# Reshaping a nanobody against a DUF4145 protein

The target is a bacterial DUF4145 domain-containing protein.

Target sequence: MNTQPSPNFAFLAYHDARLVALATQAEEHFARDPAVTLFKLRQFGEVLAKRAAAKVALFVDPDEKQQFLIDRLFDRGAIGATQKQLFHDLRRVGNAAVHEDRGDHAEALHQLRMARELAVWFQRKVDSDYFEEG

Starting nanobody, numbered sequentially: EVQLQASGGGFVQPGGSLRLSCAASGSLTKSDEWGWFRQAPGKEREFVSAIENGREVISYYADSVKGRFTISRDNSKNTVYLQMNSLRAEDTATYYCAPMYSRYVRSDYDYWGQGTQVTVSS

In silico complex, binder last:
Amino acid sequence: MNTQPSPNFAFLAYHDARLVALATQAEEHFARDPAVTLFKLRQFGEVLAKRAAAKVALFVDPDEKQQFLIDRLFDRGAIGATQKQLFHDLRRVGNAAVHEDRGDHAEALHQLRMARELAVWFQRKVDSDYFEEG
Amino acid sequence: EVQLQASGGGFVQPGGSLRLSCAASGSLTKSDEWGWFRQAPGKEREFVSAIENGREVISYYADSVKGRFTISRDNSKNTVYLQMNSLRAEDTATYYCAPMYSRYVRSDYDYWGQGTQVTVSS
């Protein structure tokens, strides 16, 4: 119950509180259960991709698989090659967590870093578009 | 050839402090992600702290050490530190440092080295 929003992701609260909640939970689980961290980061990537789609008015079927959404975002120019790879890494690693050694802190730490890179990218993109809303 | 050397352990009274160091050589000198782990006799190795030094420096701590331990990195020396304050008997363990690469670039964790013993006892 003692959970404060992650300072590393708190700037996303203005856009979608779920992003902050998922990232906070990912960080909270990191020390004891890095597999849960990876699962939470997969969910974080799903929510963020949908937020990015909304920013460019791209329709997303609620049942669309994350893989196809990421590819459509890239094909439409909404994300670059770097973001596409980061989104897919979160998806693939989260899906594969059950196949690998449980509690792999190295993978979870790296994916926390990559999720932060995506969060910073999203904030910068929104700041640019937000400035243009008159 | 890859070598990890954790050092700085010793005997200390409860409430005391120690500073551990971890130096890396070879391909590991380029890692931006480092961790400290510890293992007490008869127990499984457990996570202590991690640092990522990408765009910004971000640190993580096990609940049992949060507020007492501080991880840091000297960017110029490829050395990671663990400052341990307010030490308790339950902190007694062999401490290991490790690079925390994505597993896509690592083959295993056998590079833990000998570690450094920390013993907290009155």

All structures and binding outcomes here come from computation, with nothing measured.

## The CDR2 and CDR3 loops

Q: The first design changes binder Arg55 to Asn and Arg106 to Tyr. Arg55, in CDR2, forms a salt bridge with target Glu117 near like-charged Arg124; Arg106, in CDR3, has no steady contact. Does it exceed, match or fall short of the baseline, our starting nanobody?

A: It falls far short in predicted binding, with no reliable pose. Losing the salt bridge may contribute. The baseline stays, as it does whenever a design fails to improve on it.

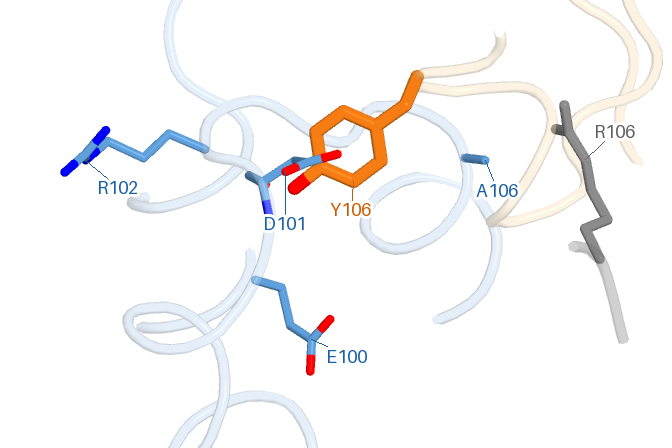
Arg106 to Tyr overlaid on the baseline pose near target Asp101, Arg102 and Ala106, with the old side chain gray, the new orange and target residues blue. Throughout, dashed lines are the polar contacts of just the one model drawn; some don't hold up in repeat predictions, and the text doesn't count them.

Q: If we change Arg103 to His and Tyr109 to Met, two CDR3 residues without steady target contacts, should we expect improvement?

A: No, expect a steep decline and an uncertain placement. Contacts don't explain this, though these residues might support the loop's shape.

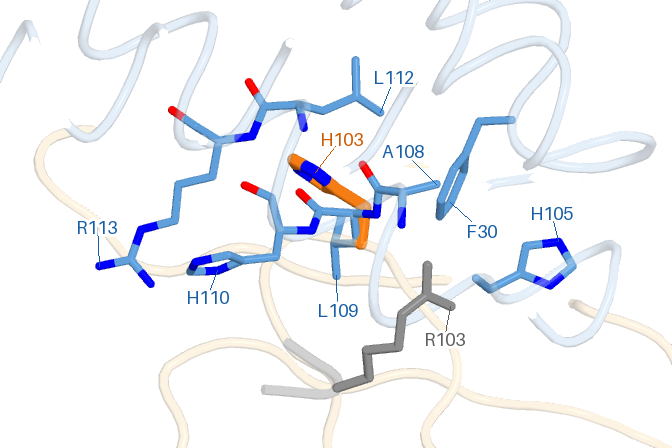
Arg103 to His overlaid on the baseline pose, near target His105, Leu109 and His110.

Q: Binder Gly54 grazes target Arg113, and Arg55 pairs with target Glu117. Changing Gly54 to Lys and Arg55 to Glu would impair recognition. True?

A: True, predicted recognition suffers badly, and no convincing pose emerges. Each new charge could face a like charge on the target.

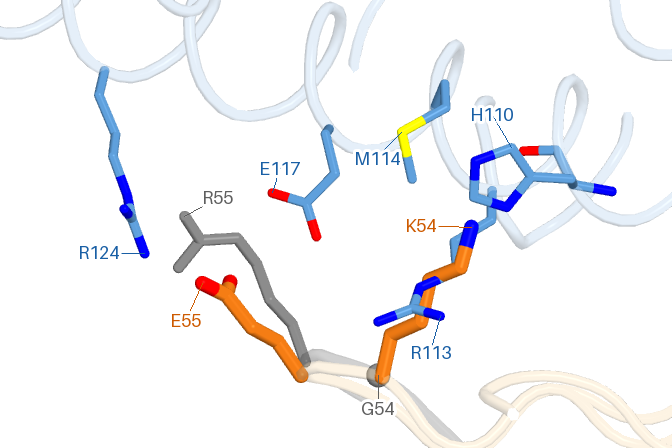
Gly54 to Lys and Arg55 to Glu overlaid on the baseline pose, near target Arg113, Glu117 and Arg124.

Q: Does changing Arg55 to Gly, Tyr104 to Thr and Tyr109 to Arg improve the fit? Of these binder residues, only Arg55 holds a steady contact, its salt bridge.

A: No, predicted binding worsens sharply. The pose is unresolved, and blame could lie with either loop.

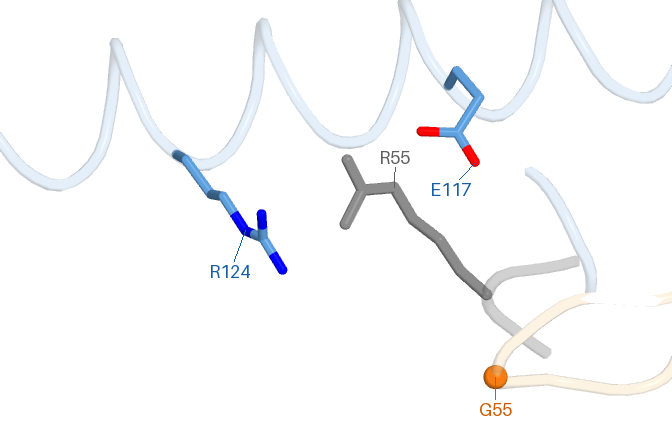
Arg55 to Gly overlaid on the baseline pose, near target Glu117 and Arg124.

Q: Is changing Arg55 to Tyr, Tyr101 to Ser and Tyr109 to Arg predicted to help? Arg55 has its salt bridge, Tyr101 brushes target Ala106 and Glu107, and Tyr109 has no steady partner.

A: No, it is a predicted step backward, without a dependable pose. Tyrosine cannot replace arginine's charge, but the other changes may matter too.

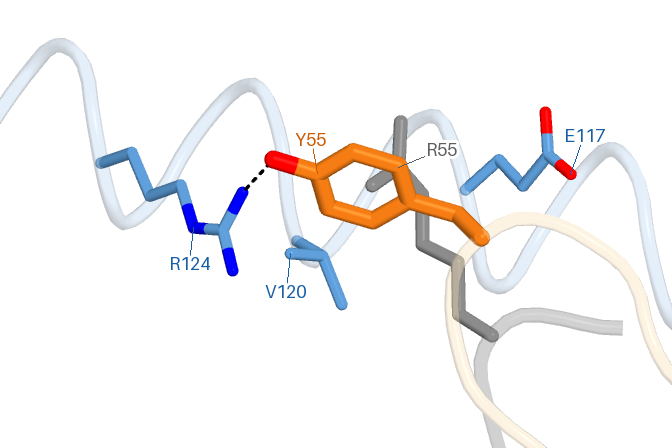
Arg55 to Tyr, with target Glu117, Val120 and Arg124.

Q: In CDR2, Glu56 forms a salt bridge with target Arg116, while Ile58 rests against target Asn8 and Arg116. How does changing Glu56 to Asn and Ile58 to Tyr compare with the baseline?

A: It is predicted to fall far short, and cannot be placed with confidence. The aromatic ring may be too bulky for this spot, though it isn't tested alone.

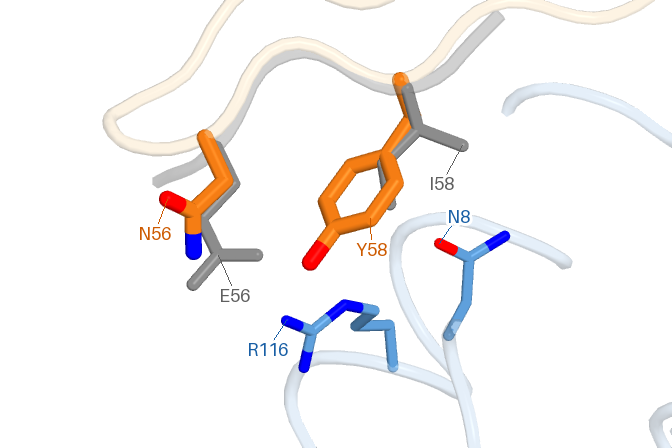
Glu56 to Asn and Ile58 to Tyr overlaid on the baseline pose, near target Asn8 and Arg116.

Q: Should we expect a gain from changing Tyr101 to Phe, Tyr104 to Pro and Tyr109 to Asn? Among these CDR3 tyrosines, only Tyr101 even skims the target, at Ala106 and Glu107.

A: No, expect a large decline, with no settled pose. So little contact is at stake that an altered loop shape seems a likelier cause.

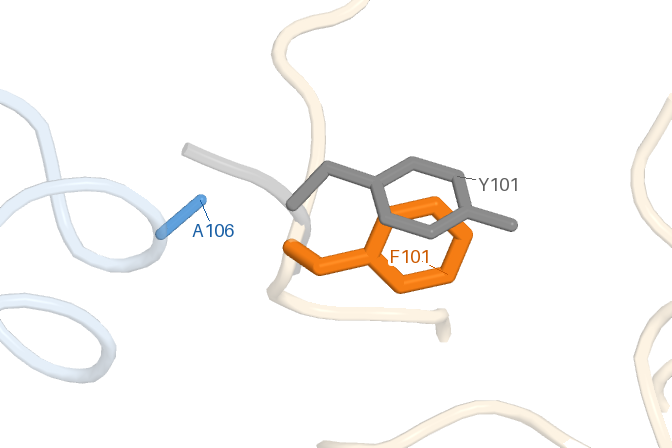
Tyr101 to Phe, beside target Ala106.

## The face along the target's helices

Q: Met100, in CDR3, lies against target His105, Ala106 and Leu109. Changing Met100 to Leu would impair recognition. True?

A: True, the predicted loss is large and the pose unclear. Branched leucine may fit less readily than flexible methionine in this particular baseline.

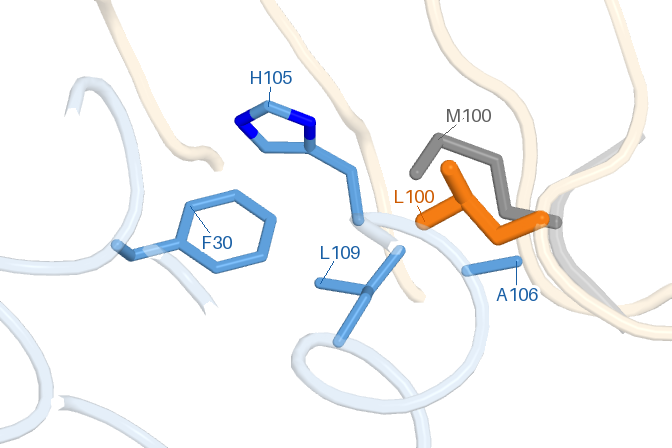
Met100 to Leu overlaid on the baseline pose, near target His105, Ala106 and Leu109.

Q: Binder Ile58 touches target Asn8 and Arg116, and Ser102 just reaches target Glu107. Does changing Ile58 to Met and Ser102 to Pro improve complementarity?

A: Yes, predicted binding improves, making this the new baseline. Met58 adds target Leu112 to its contacts, and Pro102 settles against target His110. The pose shifts: binder Glu52 meets target Leu109, framework Tyr60 hydrogen-bonds to target Glu27, and Arg55 loses its salt bridge. Methionine's reach and proline's rigidity could each help.

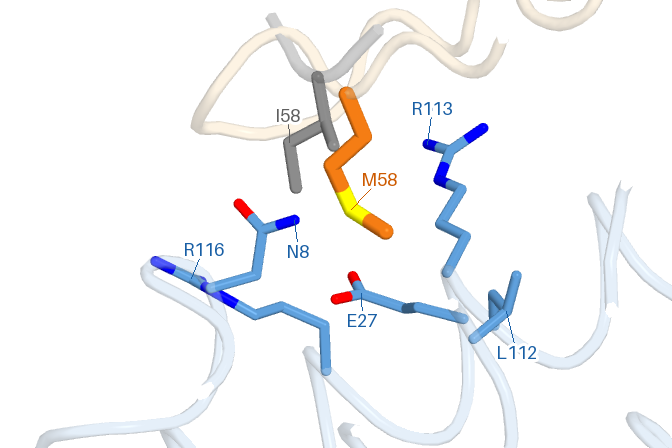
Ile58 to Met, with target Asn8, Leu112 and Arg116.

Q: Asp32, in CDR1, sits against target Arg113 and forms a salt bridge with it. Is changing Asp32 to Gln predicted to be an improvement?

A: No, the prediction is roughly equal, so Asp32 stays. Gln32 has no steady contact and Tyr60 loses its hydrogen bond, while binder Arg103 gains a salt bridge with target Asp104, perhaps compensating.

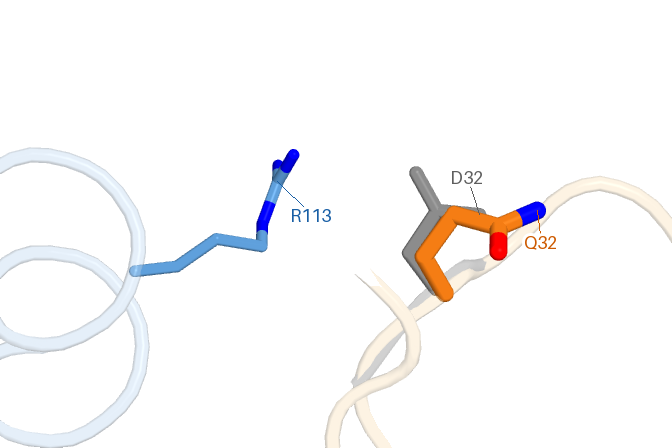
Asp32 to Gln, beside target Arg113.

Q: Binder Met58 contacts target Asn8, Leu112 and Arg116. Arg103 and Tyr104 both graze target Glu107, with Tyr104 also brushing His110 and Gln111. Where does changing Met58 to Asn, Arg103 to Lys and Tyr104 to Arg leave us?

A: Far below the baseline in predicted binding, with no trustworthy pose. Short, polar asparagine probably covers target Leu112 poorly, although the CDR3 changes could share the blame.

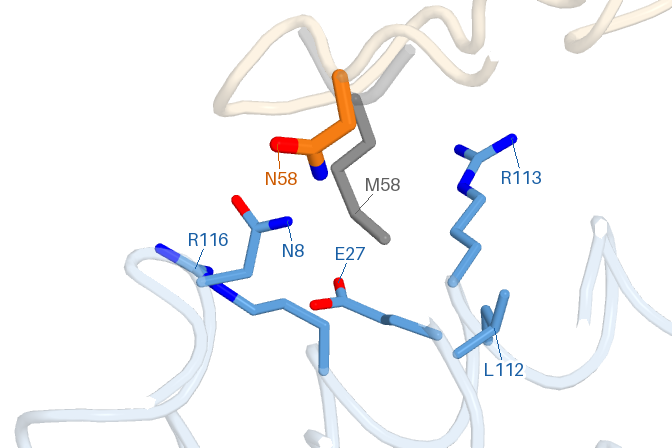
Met58 to Asn overlaid on the baseline pose, near target Asn8, Leu112 and Arg116.

Q: If we change Glu56 to Tyr, Met58 to Ile and Tyr104 to Leu, should the binder improve? Glu56 pairs with target Arg116, Met58 reaches Leu112, and Tyr104 only skims the surface.

A: No, expect a severe drop and no clear docking position. Returning to isoleucine may give up the Leu112 contact, but its share of the loss is unknown.

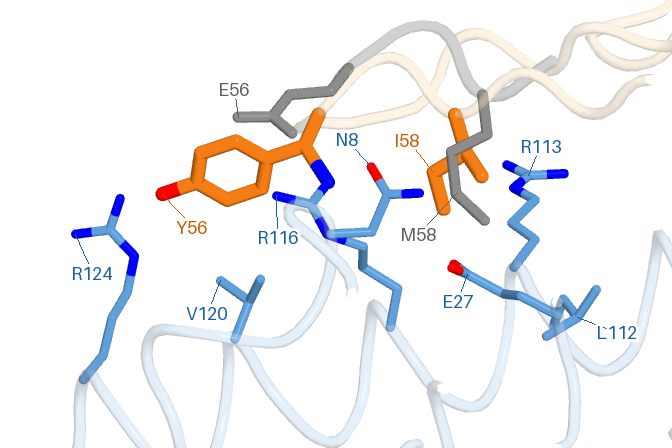
Glu56 to Tyr and Met58 to Ile, with target Asn8, Leu112 and Arg116.

## Around the rim

Q: Binder Arg55 now lies near like-charged target Arg124, without a salt bridge. Changing Arg55 to Gly would impair recognition. True?

A: True, predicted recognition declines. Gly55 makes no steady contact, and the contacts alone don't explain the loss. Arginine may still feel the pull of target Glu117, or glycine may loosen the loop.

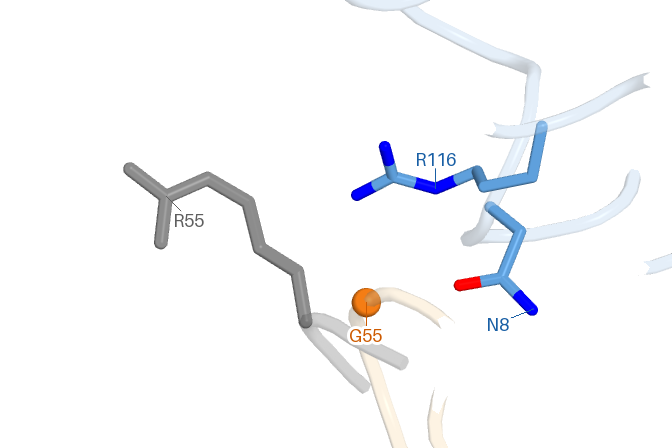
Arg55 to Gly, with the baseline binder overlaid on the new pose near target Asn8 and Arg116.

Q: Binder Pro102 rests on target His110, while Tyr104 lightly touches target Glu107, His110 and Gln111. Does changing Pro102 to Ile and Tyr104 to Leu improve the fit?

A: No, predicted binding is much worse, and the pose is in doubt. Both new side chains can make hydrophobic contacts, but they may not preserve CDR3's shape.

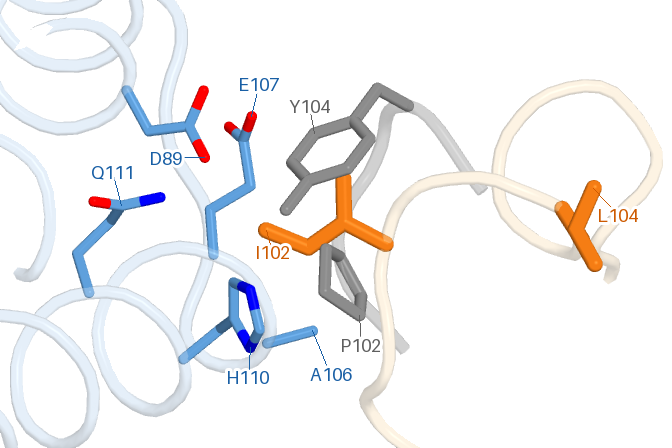
Pro102 to Ile and Tyr104 to Leu, with target Glu107, His110 and Gln111.

Q: Glu33, in CDR1, leans on target Leu109 and His110 and hydrogen-bonds to the latter. Is changing Glu33 to Ser predicted to beat the baseline?

A: Yes, it is a predicted improvement and becomes the baseline. Ser33 only grazes target Leu109, while binder Asp32 stops packing against target Arg113 and Ala50 leaves Leu109. Lost contacts don't explain a gain; perhaps serine avoids the cost of burying a charge beside a leucine.

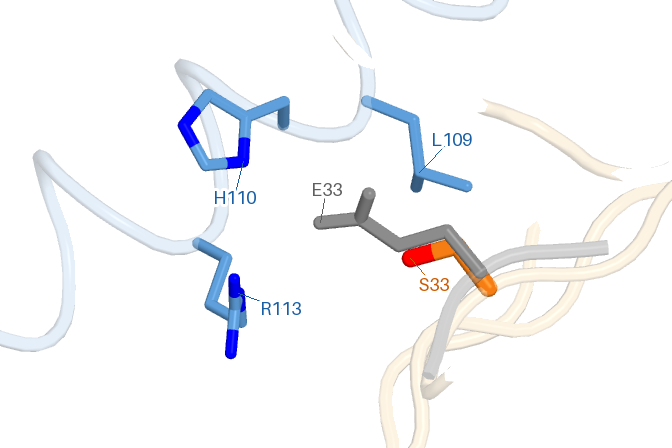
Glu33 to Ser, with target Leu109, His110 and Arg113.

Q: Binder Glu56 now just brushes target Arg116, Met100 lies against target His105, Ala106 and Leu109, and Tyr101 grazes Ala106. Does changing Glu56 to Val, Met100 to Leu and Tyr101 to Val exceed, match or fall short of the baseline?

A: It exceeds it in predicted binding, and all three changes carry forward. Val56 packs against target Arg116, plausibly along its hydrocarbon stem. Leu100 keeps Ala106 and Leu109, and Val101 still grazes Ala106. Binder Met58 loses Arg116, and Arg103 loses a backbone hydrogen bond to target Glu107. Leu100 fared badly alone earlier, so its effect seems to depend on its surroundings.

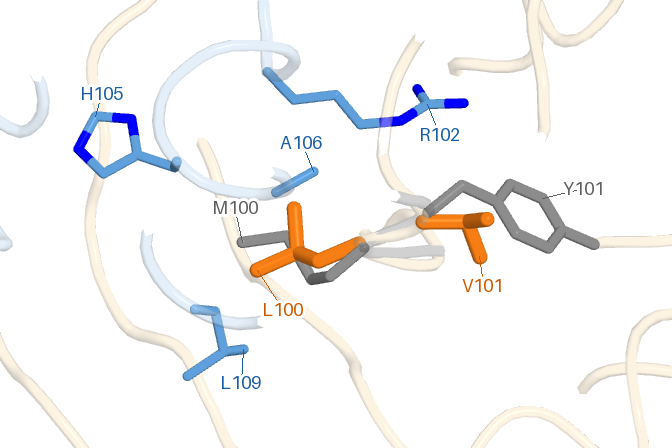
Met100 to Leu and Tyr101 to Val, with target His105, Ala106 and Leu109.

Q: Thr29, in CDR1, has no steady target contact. If we change Thr29 to Ser, should we expect improvement?

A: No, expect no meaningful change, so Thr29 stays. Ser29 also lacks a steady partner, which probably explains the tie, although binder Arg55 picks up target Val120.

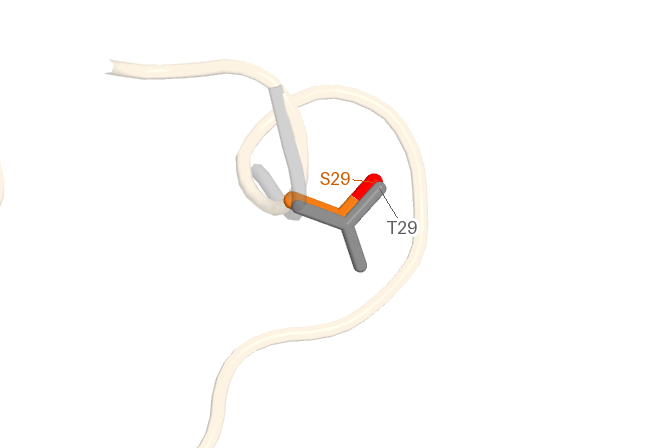
Thr29 to Ser, with no target residue close enough to draw.

## What this target wants

The best design carries Glu33 to Ser, Glu56 to Val, Ile58 to Met, Met100 to Leu, Tyr101 to Val and Ser102 to Pro. Its predicted binding is far better than the start's, with a confidently modelled interface.

Final sequence: EVQLQASGGGFVQPGGSLRLSCAASGSLTKSDSWGWFRQAPGKEREFVSAIENGRVVMSYYADSVKGRFTISRDNSKNTVYLQMNSLRAEDTATYYCAPLVPRYVRSDYDYWGQGTQVTVSS

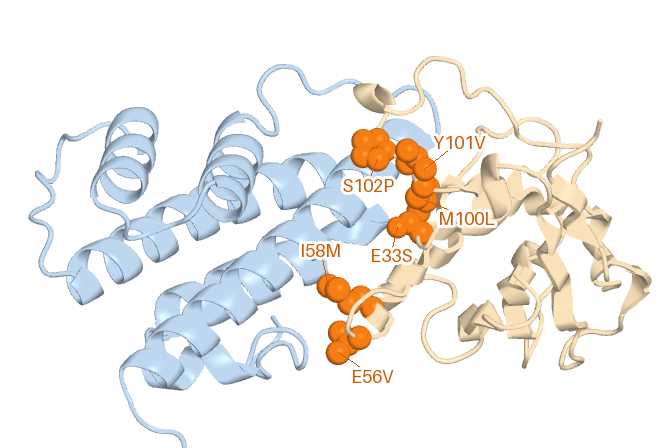
The final complex, with the target pale blue, the binder pale orange and changed side chains as orange spheres.

The predictions favor aromatic and nonpolar cover for target Phe30, Leu109 and Leu112, supplied by binder Phe47, Ala50, Met58, Tyr60 and Leu100. Val56 against target Arg116 and Pro102 against His110 extend that surface. The changes at 56, 58, 100, 101 and 102 help in groups, so none earns individual credit. Small, neutral serine at 33 is the one isolated gain.

Around this patch, the final model pairs binder Glu52 with target Arg113, Arg55 with Glu117 and Asp63 with Arg32, while Tyr60 hydrogen-bonds to Glu27. Of these positions only 55 is varied, and the predictions favor keeping its arginine.

They also argue against tyrosine or asparagine at 56 and 58, and against replacing binder Arg103, Tyr104 or Tyr109, though that evidence comes entirely from combined changes. Even where CDR3 makes little contact, its shape may matter.